Antibody Fv variants against a helix-turn-helix domain protein

The target is a helix-turn-helix domain protein, and the sequence used here may represent a single domain of it. The antibody site covers helical surfaces and adjoining loops, where charged side chains lie among small residues and exposed backbone. All structures and binding effects are computational predictions, not experimental measurements.

Target sequence: MSKVKHKIHYSKLKLARIRAGISQQELSDRSGVPVKSIGNLEQLRRDINRCRVDIVFRLAQALDCSMEDLLDLEKVSYKKG

Starting Fv: VH: QVQLQESGPGLVKPSETLSLTCTVSGFPVLLYNWHWVRQAPGKGLEWLGVILGNGYTTYNTPFTSRLTISVDTSKNQFSLKLSSVTAADTAVYYCARSTTRGFDHWGQGTLVTVSS VL: EIVLTQSPDFQSVTPKEKVTITCRASQSVWNDLHWYQQKPDQSPKLLIKHASTLVSGIPSRFSGSGSGTDFTLTINSLEAEDAATYYCQQGLYLPVTFGQGTKLEIK

Residues are numbered sequentially along each chain. Binder residues carry the prefix H: (heavy) or L: (light), and target residues have none. Each variant is built on and compared with the reference, the best design up to that point.

In the starting design, CDR-H1 hydrogen bonds to Gln61, while CDR-H2 meets Asp29, Arg30 and Ala62. In CDR-H3, H:Ser98, H:Thr100 and H:Arg101 form hydrogen bonds around Asp64. The light chain covers Arg19, Ala20 and Gly21.

For the L:Leu92Tyr variant, the predicted verdict is a severely impaired binder. In the reference, this CDR-L3 leucine rests against Arg19 and Ala20. The variant cannot be placed on the target with confidence, so the contacts of the tyrosine are unknown. A plausible reading is that this helical surface accommodates a compact aliphatic group more easily than a long, rigid ring. Leucine is retained.

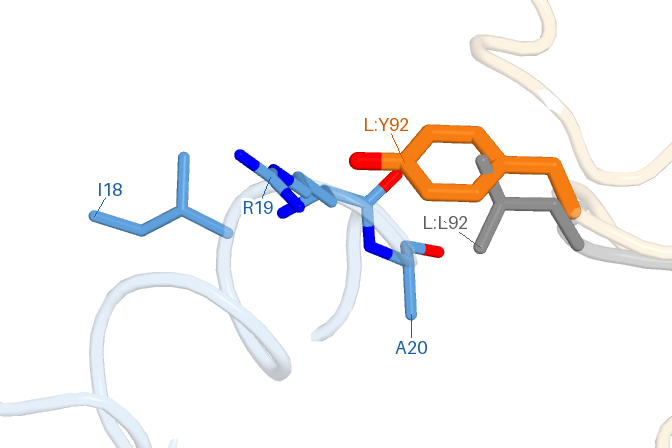
L:Leu92Tyr is overlaid on the reference pose near Ile18, Arg19 and Ala20, with the old side chain in gray, the new one in orange and target residues in blue. The close-ups each come from a single predicted structure, whose polar contacts are dashed; the text follows the consensus of the predictions, so the two can differ.

H:Gly53Tyr is computed to be strongly unfavorable for binding. This CDR-H2 glycine only grazes Gln61, and no reliable pose is obtained with tyrosine. Its neighbors both engage the target, H:Leu52 at Ala62 and H:Asn54 at the Arg30 backbone, so a large side chain between them may crowd the interface or distort the loop. The reference is unchanged.

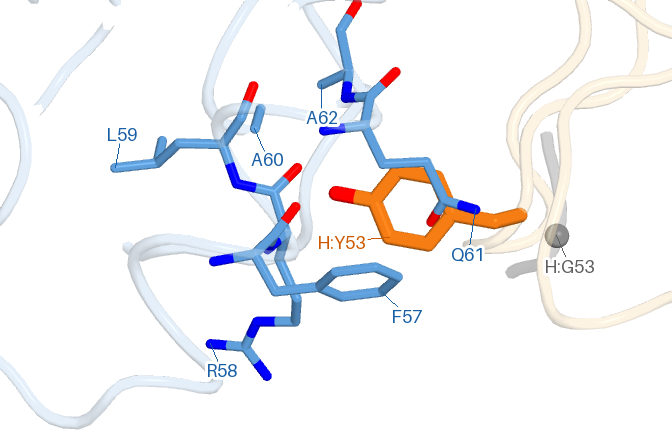
H:Gly53Tyr is superimposed on the reference pose beside the target segment from Phe57 to Ala62.

Introduced into the binder, H:Leu31Gly gives a predicted affinity that is badly compromised. The CDR-H1 leucine makes only marginal contact with Phe57 and Gln61, and the placement of the variant is uncertain, so the contacts do not account for so large a loss. Glycine removes hydrophobic surface and may also loosen the loop that hydrogen bonds to Gln61. The mutation is dropped.

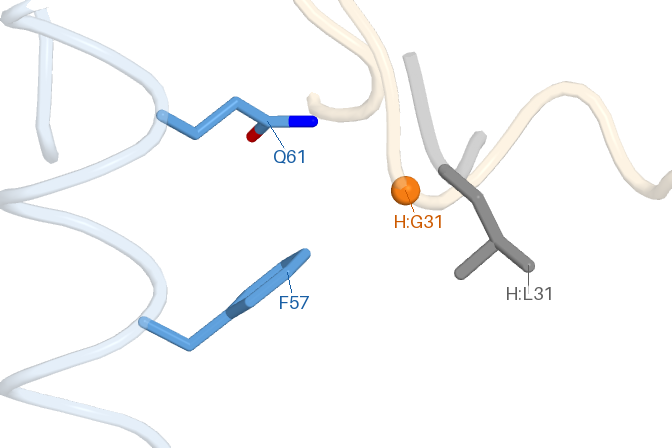
H:Leu31Gly is shown with target residues Phe57 and Gln61.

With H:Thr99Tyr, the binder is expected to grip the target better. The CDR-H3 threonine scarcely reaches Asp64, whereas the tyrosine lies against Ser66, farther along the same target loop. The larger side chain probably helps by covering surface that threonine cannot reach. This variant becomes the reference.

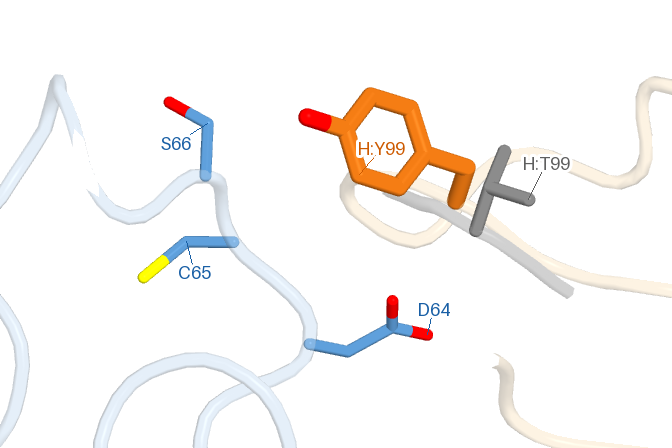
H:Thr99Tyr is shown beside Asp64, Cys65 and Ser66.

The H:Tyr56Thr + H:Thr100Asp variant is modelled as a greatly impaired binder. In the reference, H:Tyr56 of CDR-H2 lies across Asp29 and Arg30, and H:Thr100 of CDR-H3 hydrogen bonds to Asp64 through its backbone while touching Cys65. The variant has no dependable pose. Threonine would cover less surface than the ring, and aspartate would bring a negative charge close to Asp64, but the two effects cannot be separated. Neither mutation is kept.

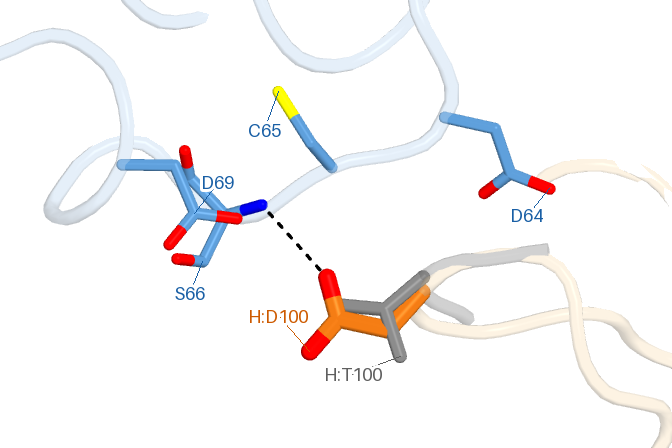
H:Thr100Asp is shown with Asp64, Cys65, Ser66 and Asp69.

On its own, H:Thr100Phe is predicted to be highly unfavorable. It replaces the small residue that sits against Asp64 and Cys65 with a broad aromatic ring, and the resulting complex is too uncertain for contacts to be assigned. The ring may be difficult to fit where the CDR-H3 backbone approaches the target so closely. Threonine stays.

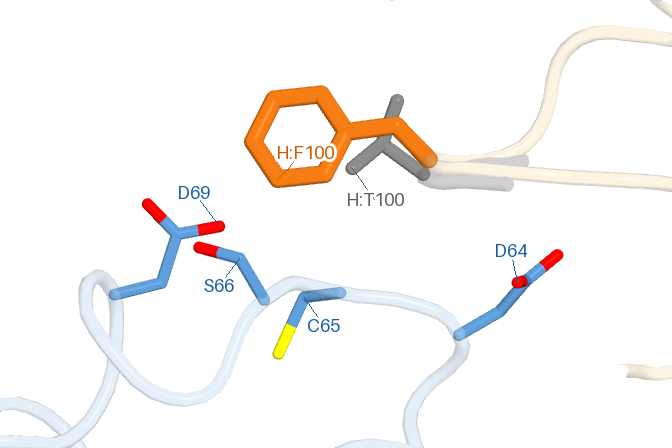
H:Thr100Phe is shown near Asp64, Cys65, Ser66 and Asp69.

Placed in the reference, H:Gly53Thr gives a computed affinity that is much reduced. The glycine has only its glancing contact with Gln61, and the threonine variant yields no trustworthy arrangement. Since a modest side chain fails here as tyrosine does, CDR-H2 probably needs either the space that glycine leaves or the backbone angles it permits. Glycine is retained.

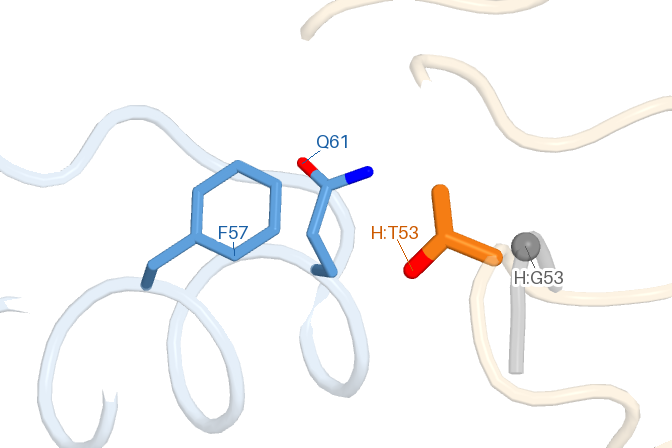
H:Gly53Thr is shown with Phe57 and Gln61.

With L:Leu92Tyr, now tested in the presence of H:Thr99Tyr, the binder is predicted to hold the target far less well. The leucine contacts with Arg19 and Ala20 again give way to an unresolved pose. The same outcome on both backgrounds suggests a local preference that the CDR-H3 mutation does not offset, and the reference stands.

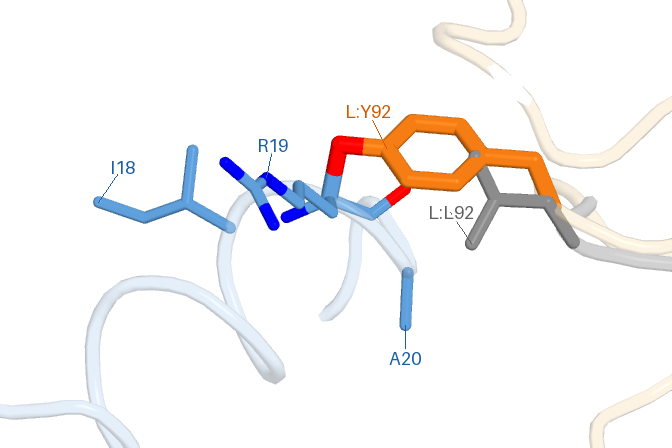
L:Leu92Tyr is shown next to Ile18, Arg19 and Ala20.

For H:Tyr56Glu + L:Leu92Tyr, the computed verdict is a much weaker binder. The mutations replace the ring lying on Asp29 and Arg30 and the leucine lying on Arg19 and Ala20, and no new contacts can be assigned reliably. Glutamate might be repelled by Glu26 and Asp29. However, L:Leu92Tyr is already very damaging alone, so this variant says little about the glutamate. Both are discarded.

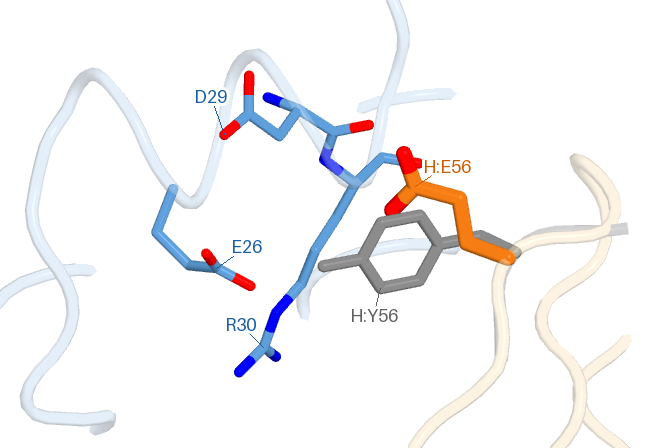
H:Tyr56Glu is overlaid on the reference pose with Glu26, Asp29 and Arg30.

L:Trp30Asp + L:Leu94Trp has a favorable predicted effect on binding. In CDR-L1, a tryptophan that leans on Arg19 becomes an aspartate that forms a salt bridge with it. In CDR-L3, a leucine that only brushes Arg30 becomes a tryptophan that packs against it. Elsewhere, H:Leu52 gains contact with Arg30, and H:Tyr99 loses its contact with Ser66. Charge pairing at one arginine and broader packing at the other could each contribute, but neither mutation is tested alone. Both are carried forward in the new reference.

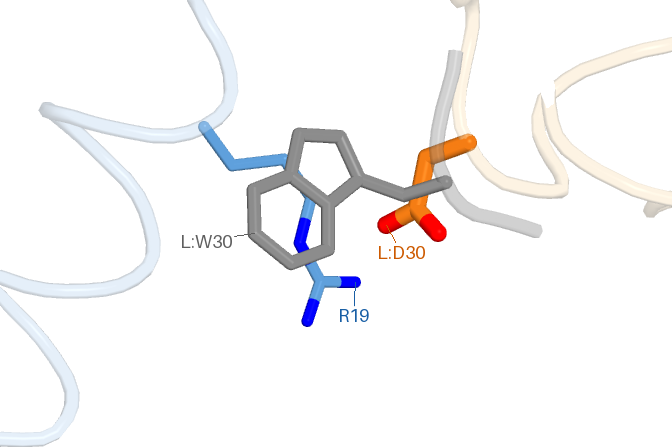
L:Trp30Asp is shown with target residue Arg19.

Introduced into this reference, L:Tyr93Arg improves the predicted affinity. By this stage the CDR-L3 tyrosine contacts only Ala20. Arginine keeps that contact, extends it to Gly21 and hydrogen bonds to the Arg19 backbone, interactions that tyrosine makes in the starting design. A flexible hydrogen bond donor may reach this helix end more readily in the altered light chain. The variant becomes the reference.

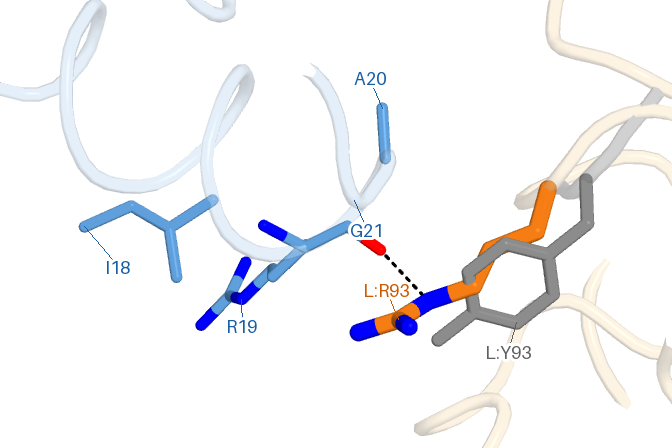
L:Tyr93Arg is shown beside Ile18, Arg19, Ala20 and Gly21.

With H:Asn33Lys, the modelled grip on the target is worse. Lysine preserves the hydrogen bond from this CDR-H1 position to the Gln61 backbone, adds another to Gln61, packs against Gln61 and Asp64, and forms a salt bridge with Asp64. H:Tyr99 also gains packing with Phe57 and Gln61 and a backbone hydrogen bond to Gln61. Against this, the backbones of H:Leu30 and H:Tyr32 lose their hydrogen bonds to Gln61, and H:Leu52 leaves Ala62. The longer side chain appears to displace interactions worth more than those it adds, and asparagine is kept.

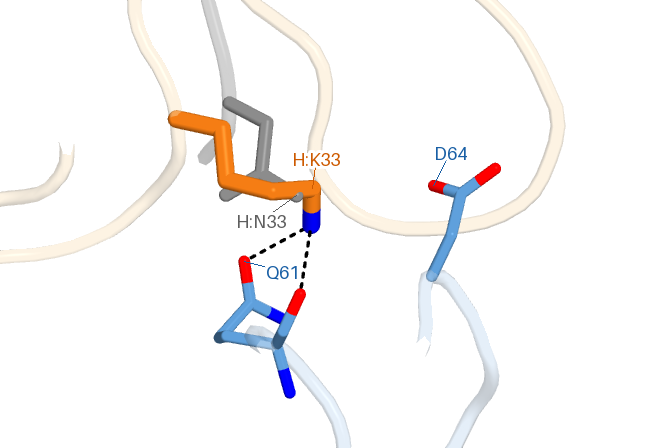
H:Asn33Lys is shown with Gln61 and Asp64.

The H:Thr100Ile variant is predicted to be a roughly equivalent binder. Isoleucine maintains both the backbone hydrogen bond to Asp64 and the contact with Cys65. It shares the branched shape of threonine but lacks the hydroxyl, which suggests that this group contributes little. The reference is unchanged.

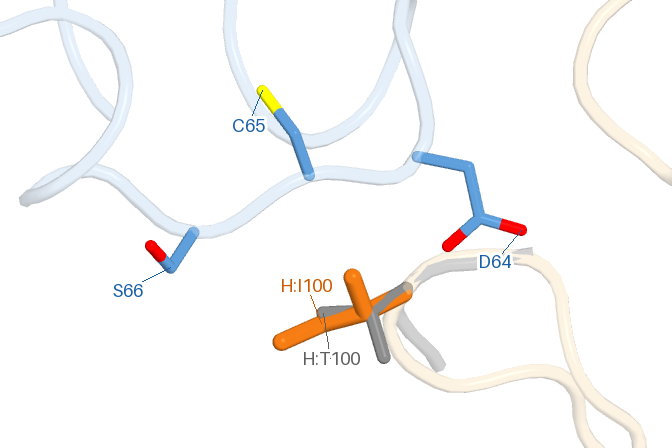
H:Thr100Ile is shown near Asp64, Cys65 and Ser66.

H:Thr100Arg has essentially no effect on computed binding. Arginine gives up the Asp64 hydrogen bond and the Cys65 contact and instead forms a salt bridge with Asp69, apparently an even exchange. Size alone is therefore unlikely to explain the phenylalanine result, although that comes from an earlier reference. A flexible chain may turn aside where a ring cannot. Threonine is retained.

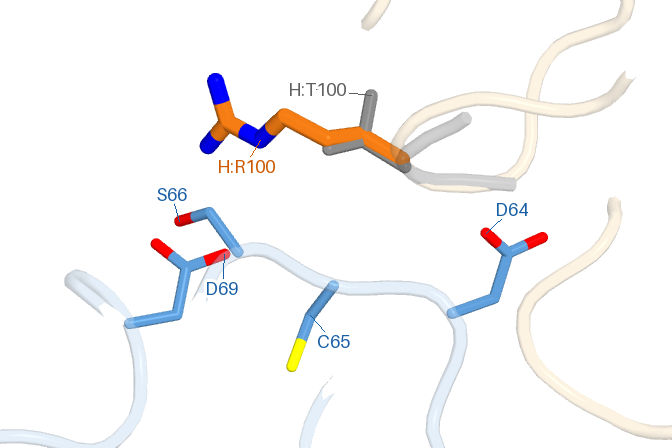
H:Thr100Arg is shown with Asp64, Cys65, Ser66 and Asp69.

Introduced into the binder, H:Tyr56Phe leaves the expected affinity about the same. Removing the hydroxyl eliminates a hydrogen bond to Glu26, while the ring still covers Asp29 and Arg30. Ring packing thus seems to be the main contribution of this position. The mutation is not carried forward.

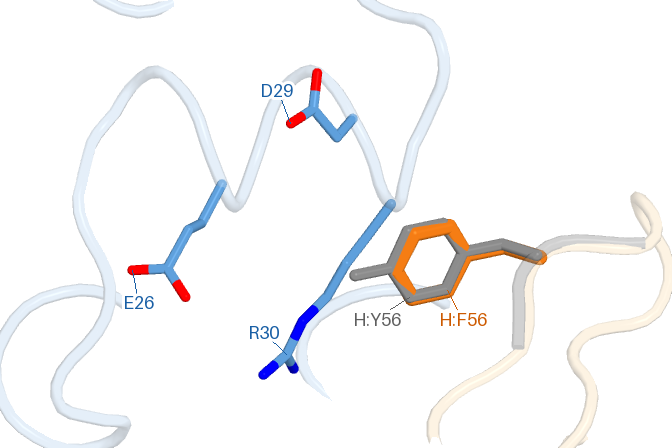
H:Tyr56Phe is shown beside Glu26, Asp29 and Arg30.

The best design of the series carries H:Thr99Tyr + L:Trp30Asp + L:Tyr93Arg + L:Leu94Trp. It is predicted to bind far better than the starting Fv, and its interface is modelled with confidence.

Final Fv: VH: QVQLQESGPGLVKPSETLSLTCTVSGFPVLLYNWHWVRQAPGKGLEWLGVILGNGYTTYNTPFTSRLTISVDTSKNQFSLKLSSVTAADTAVYYCARSYTRGFDHWGQGTLVTVSS VL: EIVLTQSPDFQSVTPKEKVTITCRASQSVDNDLHWYQQKPDQSPKLLIKHASTLVSGIPSRFSGSGSGTDFTLTINSLEAEDAATYYCQQGLRWPVTFGQGTKLEIK

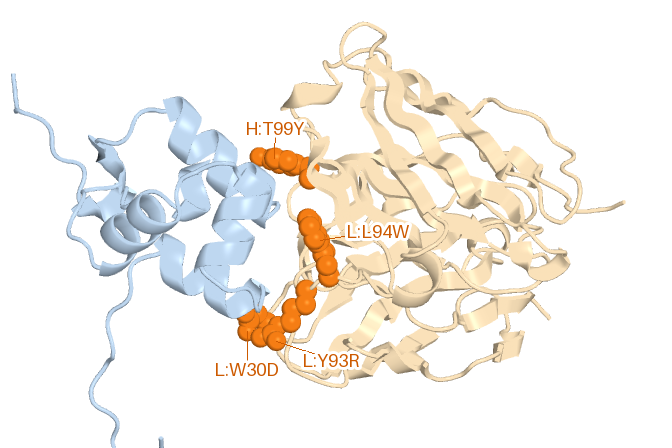
The whole final complex is shown with the target in pale blue, the binder in pale orange and the side chains that differ from the start as orange spheres.

Taken together, the predictions favor a heavy chain that hydrogen bonds closely to Gln61 and Asp64. Gln61 is held by the H:Leu30 and H:Tyr32 backbones and by the short, polar H:Asn33, with H:Leu31 against neighboring Phe57. Asp64 is held by H:Ser98, H:Thr100 and H:Arg101. Threonine, isoleucine and arginine serve about equally at H:100, and either tyrosine or phenylalanine supplies the ring at H:56. Tyrosine is preferred to threonine at H:99, although the final contacts do not explain why. In the light chain, the favored arrangement places leucine at L:92 and arginine at L:93 against Arg19 and Ala20. It also includes, as a jointly tested pair, an acidic residue at L:30 for Arg19 and a large aromatic at L:94 for Arg30.

The predictions disfavor replacing H:Gly53 with threonine or tyrosine, reducing H:Leu31 to glycine, putting an aromatic ring at L:92 or H:100, and combining threonine at H:56 with aspartate at H:100. They also disfavor lysine at H:33, where new contacts come at the expense of existing backbone hydrogen bonds to Gln61.